Student: What surface does the binder cover on this target, a flavoprotein domain-containing protein from Bacillales?

The target sequence is MNLLIGVTGSSGLIELPLYIRIFKEKLNADIKIVASPNVKNFISLEFLNALVENQLYSDFYQSKNGINVPHSDLNDWANAFIILPCTANTLAKAANGTTDDLLSMLILCSQVPVIFFPNMNPNMWSKPVVQRNAKLLISDGHKVAIPNGNGWITATGESVENGHMPPPYAAAEYIRKIYNINNTETSVNN

The starting minibinder is MTERQKFIQRLLDSIEPSEYESVKEDFESSVEWFKSRDYDEEDLKELVEEAREYAKLAEEKMKEAQ

The two are predicted to dock like this:
């Protein structure tokens, strides 16, 4: 699997290393990352680039690893594209087709369904405009990874309201189900 | 080793032993997240069984590190 991960500026970035390790092993994934402009305010870009073996991209005009025109070459490379963590701002940009950075351009140009993993406080997630943007993305053929109810309860009894990412292993299985390229199984709509 | 044991060993070798409890809890929480989604009964059973096995293998590694 050639997995392109758009990362955006939220507290969920602290957990990103575990997501990446699980995705590499469980999905047998080669990973490239596209960072939105605000990511540098949350995590060292040097650390993130090292985490993905020099496969971090953030600029329209960047050449490395056979990627010469990032907004074109990254889309040609990817057969799976996810946004994790995804801010309310990125949902809005994706839903309305703005292309003011590399990540928003890649989302608009994507040749595959994009999976959005929202990460924001539940008050923001509950706002009608955020819900409308999520529904627009679903109607465009994308996926938004949320529980079917008003949230869920962790194994330790912690209540998790909607607007938070699934656990890393659950996220990996959701990705596998959506982009199941070499699987002959008949799947129910998940 | 099984493919599940190989997966958990590679994963745990890539992190610090102080993170093993968090990894175990993430597998256990994945069970609850799967139950919150519309998986068919056969798929749900398999996902829950696999996640619980990974949590168990992570716990065994924690005991070895003590």
């Amino acid at each position: 699997m050639n997995l392109l991960i758009g990362v955006t500026g939220s507290s969920g970035l602290i957990e990103l290393p575990l997501y990446i390790r699980i995705f590499k092993e469980k999905l047998n994934a080669d990973i490239k990352i596209v960072a939105s402009p605000n990511v540098k305010n949350f995590i060292s870009l040097e650390f993130l680039n090292a985490l993905v073996e020099n496969q971090l991209y953030s600029d329209f005009y960047q050449s490395k690893n056979g990627i010469n025109v990032p907004h074109s070459d990254l889309n040609d490379w990817a057969n799976a594209f996810i946004i994790l963590p995804c801010t309310a701002n990125t949902l809005a940009k994706a839903a309305n087709g703005t292309t003011d950075d590399l990540l928003s351009m890649l989302i608009l140009c994507s040749q595959v369904p994009v999976i959005f993993f929202p990460n924001m406080n539940p008050n923001m997630w509950s706002k009608p405009v955020v819900q409308r943007n999520a529904k627009l993305l679903i109607s465009d053929g994308h996926k938004v990874a949320i529980p079917n109810g008003n949230g869920w309860i962790t194994a330790t009894g912690e209540s998790v309201e909607n607007g938070h990412m699934p656990p890393p292993y659950a996220a990996a299985e959701y990705i596998r189900k959506i982009y199941n390229i070499n699987n002959t199984e008949t799947s129910v709509n998940n | 080793m099984t493919e599940r044991q190989k997966f958990i060993q590679r994963l745990l070798d890539s992190i610090e032993p102080s993170e093993y409890e968090s990894v175990k809890e993430d597998f256990e929480s994945s069970v609850e997240w799967f139950k919150s989604r519309d998986y068919d009964e056969e798929d749900l059973k398999e996902l829950v069984e696999e996640a619980r096995e990974y949590a168990k293998l992570a716990e065994e590694k924690m005991k070895e590190a003590q």

Tutor: It covers two helical stretches, L18 to K26 and P168 to K177, plus nearby loops and a strand bearing W152. Binder helix 1 meets the first stretch, helix 2 runs across the middle, and helix 3 flanks target Y169 and E173. All structures and binding outcomes here are computed, not measured.

Student: Would F27Q, S30T and E50Q make the binder better?

Tutor: Probably not; predicted binding is far worse. In the parent, our best design so far, all three positions touch target Y169, and E50 also forms a salt bridge with target K26. The mutant has no reliable pose. Disturbing the surroundings of Y169 may be responsible, but no substitution can be singled out.

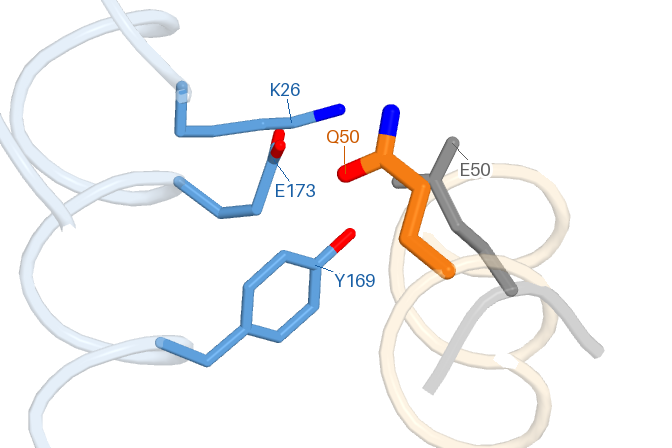
E50Q overlaid on the parent's pose near target K26, Y169 and E173, with the old side chain gray, the new one orange and target residues blue. In every panel, a dashed line is a polar contact in that particular model; the discussion ignores those that don't recur across predictions.

Student: S29K: good idea or bad idea for binding?

Tutor: Bad idea; predicted binding drops. Serine on helix 2 lies against target W152 and T154 and hydrogen-bonds to the A155 backbone. Lysine trades all that for contact with P167, and binder E32 and W33 lose W152 too. Its long, charged chain seems a poor fit beside that strand.

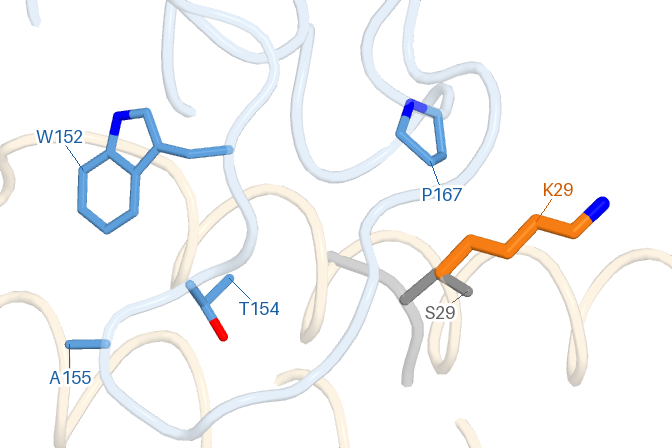
S29K with target W152, T154, A155 and P167.

Student: What happens if we go with E25R, S29V and E32D?

Tutor: Binding is predicted to weaken. These helix 2 positions give up target T156, the A155 hydrogen bond and the W152 strand, leaving valine against P167. Valine's side chain cannot hydrogen-bond and aspartate has less reach than glutamate, so either could contribute.

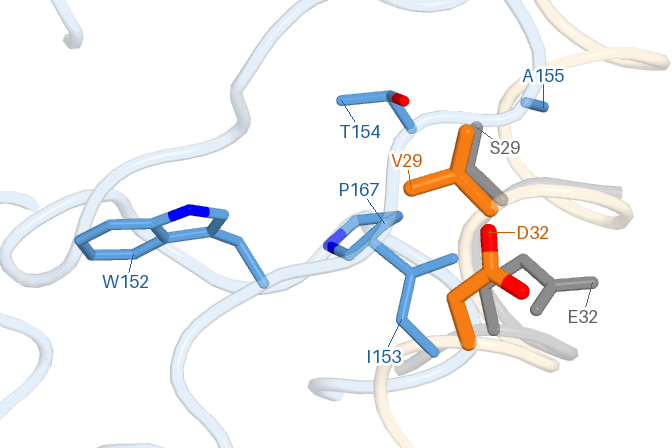
S29V and E32D with target W152, I153, T154, A155 and P167.

Student: Does the L11V, F34A, S36F mutant still hold on as well?

Tutor: No, far less well in the prediction, with no trustworthy pose. Binder L11 rests on target R21 and I22, F34 covers Y169, A170 and E173, and S36 bonds backbone to backbone with N148. Shrinking both hydrophobic side chains plausibly leaves gaps, though the added bulk at 36 could also matter.

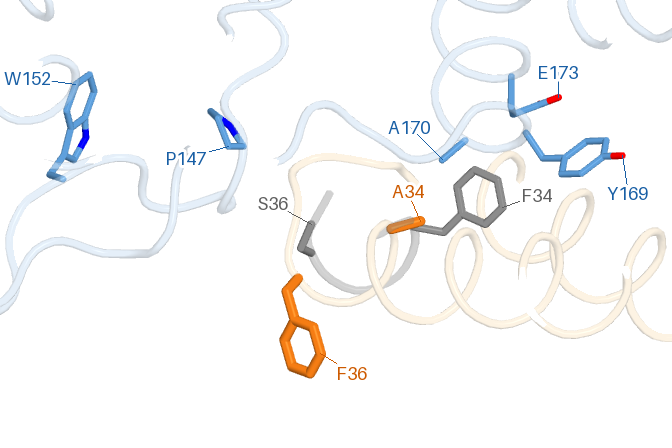
S36F and F34A near target W152, Y169, A170 and E173.

Student: Would D38N and D40A improve the binder?

Tutor: Probably not; it looks far worse, and no dependable pose emerges. In the loop after helix 2, D38 hydrogen-bonds to target N148, while D40 has no lasting contact. Removing their charges might unsettle the loop, but the contacts hardly explain so large a loss.

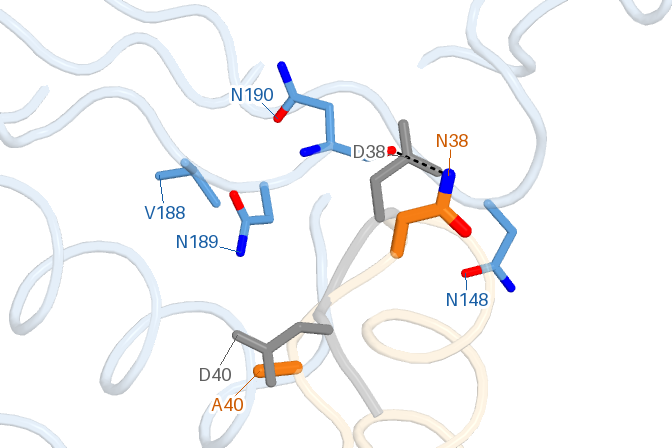
D38N and D40A near target N148.

Student: Are S22E and R37Q a good idea?

Tutor: Yes, predicted affinity rises, and this becomes the parent. Glutamate on helix 2 reaches target L18, which serine did not. Loop glutamine keeps arginine's hydrogen bond to the I146 backbone but not its packing. The pose shifts: binder F7 and D26 gain target Y169, D26 through a backbone hydrogen bond, while S29 leaves W152, T154 and A155. Closer engagement of Y169 may explain the gain, though neither substitution can claim it alone.

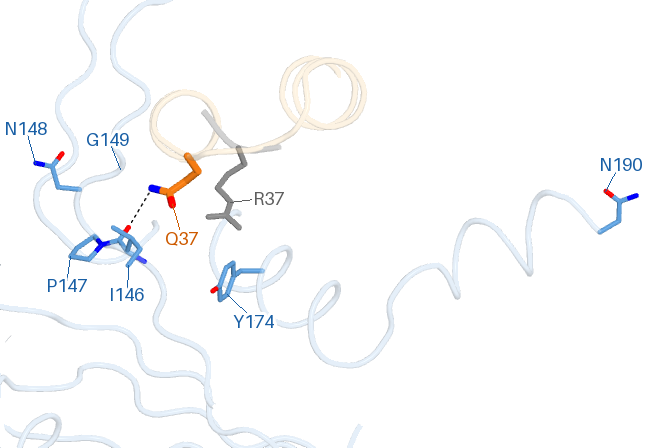
R37Q near target I146, P147 and N148.

Student: What happens with F7K, S30D and L47E?

Tutor: Predicted binding collapses, leaving no credible pose. Binder F7 lies against target E25, K26 and Y169, S30 hydrogen-bonds to the A170 backbone, and L47 touches E173. Charges are probably costly in these close contacts, and glutamate at 47 would face another acid.

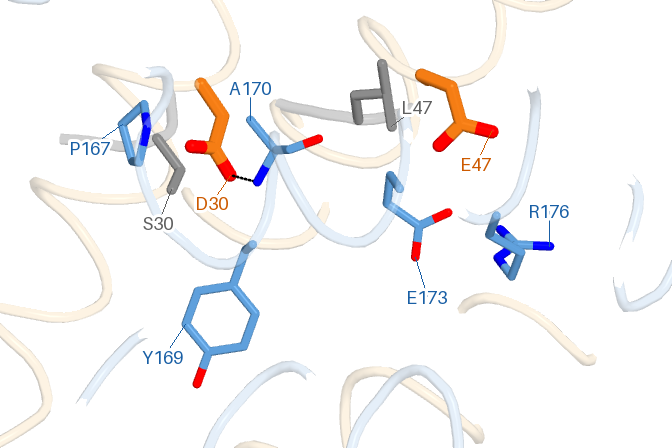
S30D and L47E near target Y169, A170 and E173.

Student: Does the Y39F mutant hold on as well as the parent?

Tutor: No, it is predicted to hold less well. The loop tyrosine only grazes target Y174 and K177. Phenylalanine settles against K177, but binder F7 loses target Y169 and E22 loses L18. Why removing a hydroxyl has such distant effects is unclear.

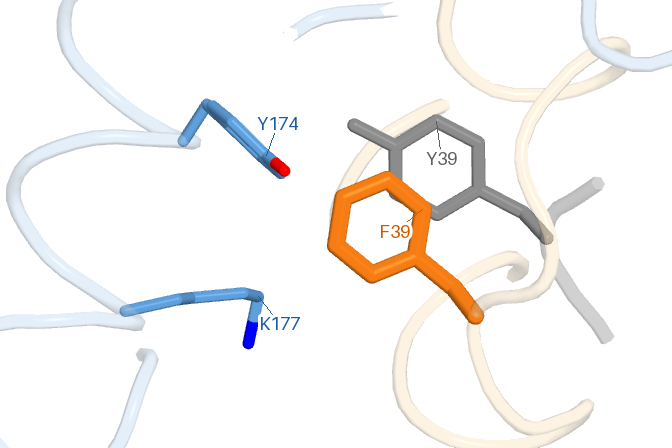
Y39F with target Y174 and K177.

Student: Would I15W, E32F and W33I make it better?

Tutor: Probably not; it looks far worse, without a convincing pose. Binder I15 touches target R21, E32 has no steady partner, and W33 spreads over P166, P167 and A170. Isoleucine cannot match that broad ring, a plausible cause, although the new aromatics might also interfere.

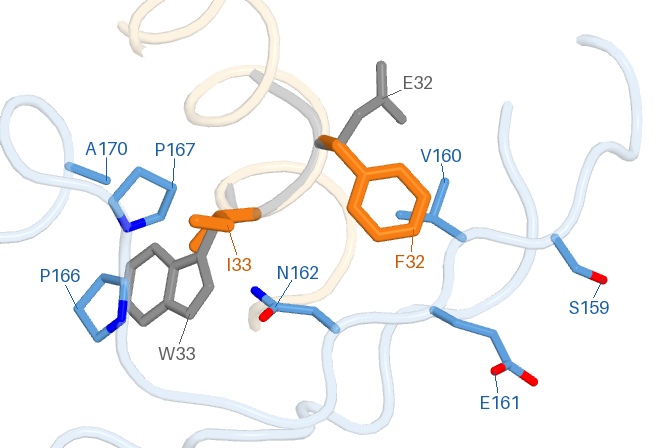
W33I and E32F overlaid on the parent's pose near target P166, P167 and A170.

Student: E32L with L47K: good or bad for binding?

Tutor: Bad; predicted binding falls. Leucine at 32 finds target T154, and lysine on helix 3 turns packing against E173 into a salt bridge. However, the pose shifts: binder F7 loses target Y169, D26 loses its hydrogen bond there, and W33 loses P167. Those losses apparently outweigh the gains.

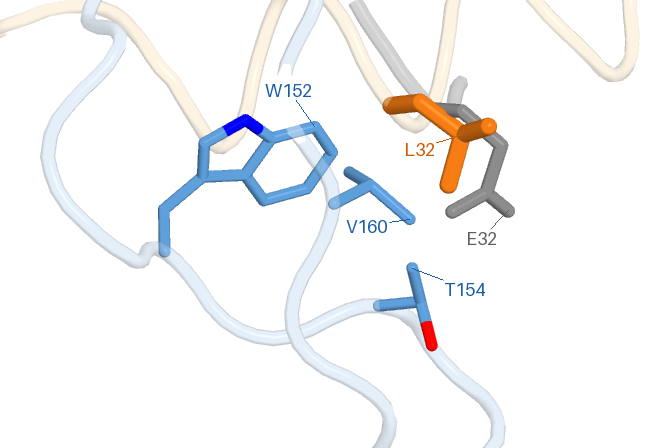
E32L with target W152, T154 and V160.

Student: What happens with E32K alone?

Tutor: Nothing really; predicted binding is roughly unchanged, and the parent stays. Neither side chain touches the target consistently, which probably explains why reversing the charge is tolerated.

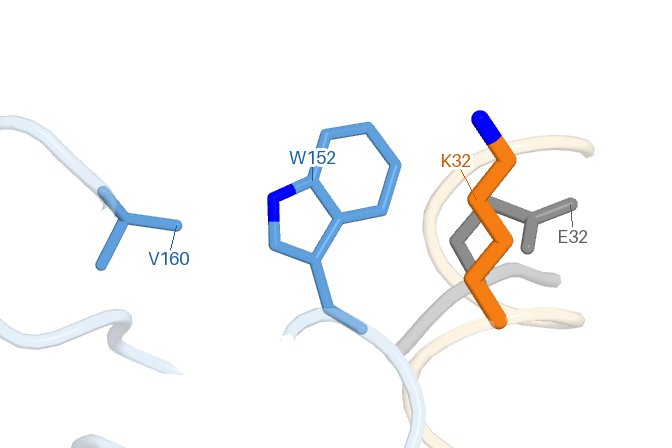
E32K near target W152 and V160.

Student: Does the S29L, E50D, Y54R mutant hold on as well?

Tutor: No, predicted binding is much weaker, and its placement is uncertain. Parent S29 touches target P167, while on helix 3, E50 hydrogen-bonds to Y169 and Y54 leans on it. A shorter acid and a lost ring could both loosen that hold, though leucine may share the blame.

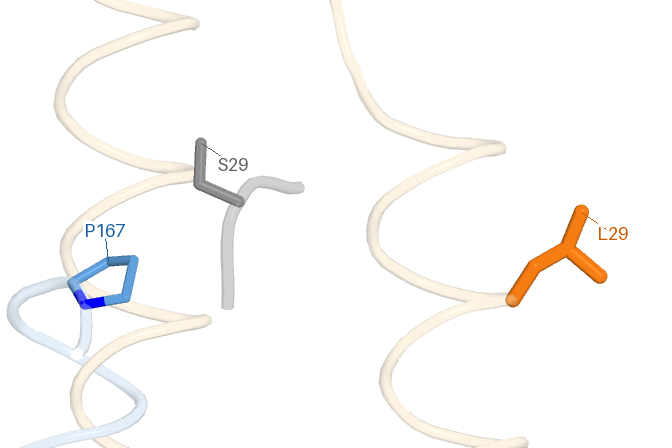
S29L overlaid on the parent's pose beside target P167.

Student: Would I15V, D26N and A65L make a better binder?

Tutor: Probably, yes, and all three carry forward. Valine keeps target R21, and position 65 stays clear of the interface. Asparagine at 26 retains P168 and the Y169 backbone hydrogen bond, exchanging packing on Y169 for L18, while binder E50 gains packing on Y169. A neutral amide may suit these nonpolar neighbours better than a charge, but its effect isn't isolated.

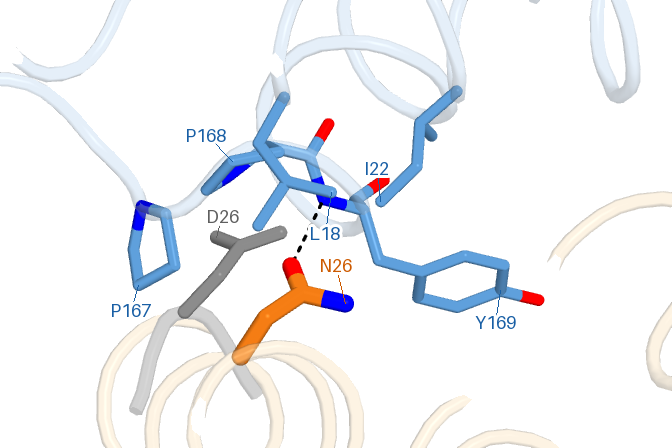
D26N with target L18, I22, P167, P168 and Y169.

Student: S29T, L47I and Y54S: good idea or bad?

Tutor: Bad; predicted binding drops sharply. Threonine touches target T154 instead of P167, and isoleucine keeps E173. Serine at 54 loses Y169, and binder E50 now sits near the like-charged E173. The missing ring is a reasonable suspect.

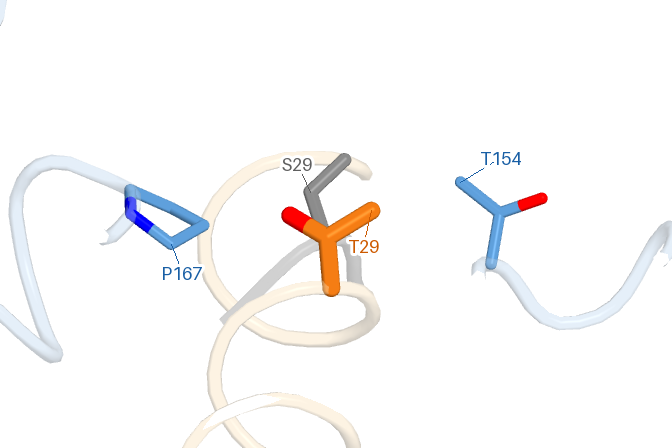
S29T with target T154 and P167.

Student: What happens if we make F7Q, R10K and Y54S?

Tutor: Predicted binding gets much weaker. On helix 1, glutamine only brushes target K26, where phenylalanine covered E25 and K26, and lysine loses arginine's salt bridge to E25. Binder S14 also loses its hydrogen bond to R21. Serine at 54 again leaves Y169, strengthening that suspicion without proving it.

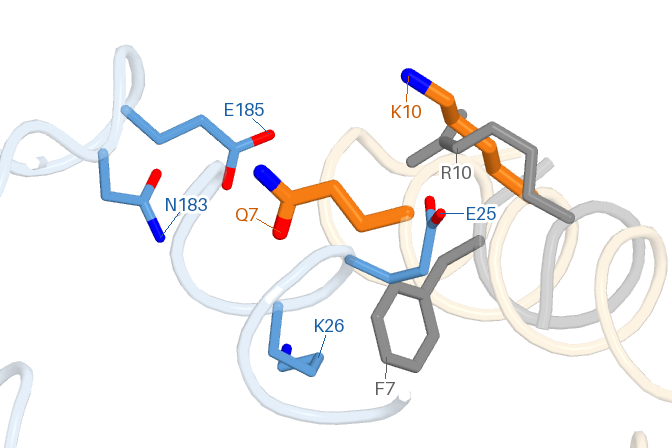
F7Q and R10K near target E25 and K26.

Student: Does the S29N mutant hold on as well as before?

Tutor: Yes, even better in the prediction, so it becomes the parent. Asparagine keeps target P167, reaches W152 and restores the A155 backbone hydrogen bond. Binder E32 and W33 regain W152 and Q37 gains P147, although E50 packs less on Y169. The amide seems to have the right reach and polarity to span this gap.

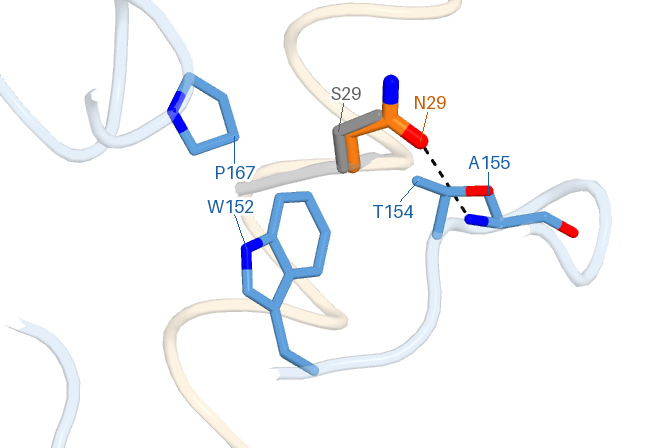
S29N with target W152, T154, A155 and P167.

Student: Would R10E and F27L improve it?

Tutor: Probably not; it looks far worse, and no pose is reliable. Binder R10 pairs with target E25, so glutamate would replace attraction with repulsion. Leucine removes the F27 ring from target Y169. Either could account for the loss.

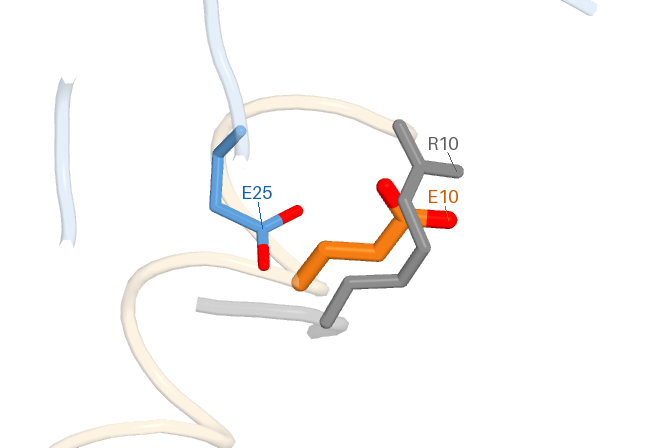
R10E beside target E25.

Student: So which design is best overall?

Tutor: The one carrying I15V, S22E, D26N, S29N, R37Q and A65L. It is predicted to bind far better than the start, with a confidently modelled interface.

Its sequence is MTERQKFIQRLLDSVEPSEYEEVKENFENSVEWFKSQDYDEEDLKELVEEAREYAKLAEEKMKELQ

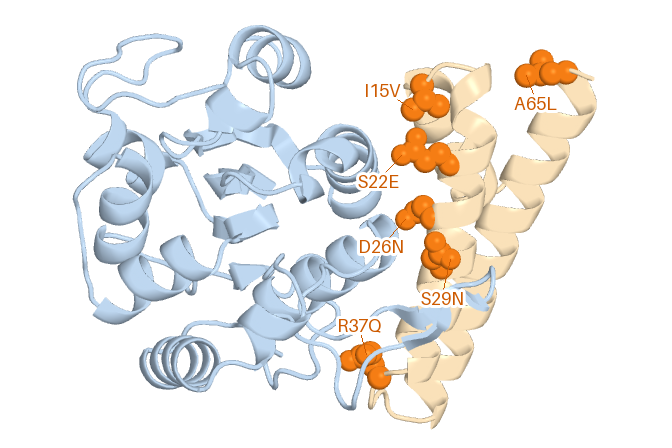
The final complex, with the target pale blue, the binder pale orange and side chains that differ from the start as orange spheres.

Student: What does this target want from a binder?

Tutor: The predictions favor surrounding target Y169 with aromatics at binder positions 7, 27, 34 and 54, and laying tryptophan 33 over W152, P166, P167 and A170. Compact polar side chains suit the exposed target backbone: N26 for Y169, S30 for A170 and N29, the clearest single gain, for A155.

Around the edges, they favor binder R10 opposite target E25, L11 against R21 and I22, E22 by L18, Q37 and D38 by N148, L47 against E173, and E50 reaching Y169. Most of these preferences come from combined substitutions, so they remain inferences.

Avoid shrinking the aromatics, putting lysine at 29, removing the Y39 hydroxyl, or placing acids opposite target E25 and E173. A new contact, even a salt bridge, is not expected to help if it pulls the binder off Y169.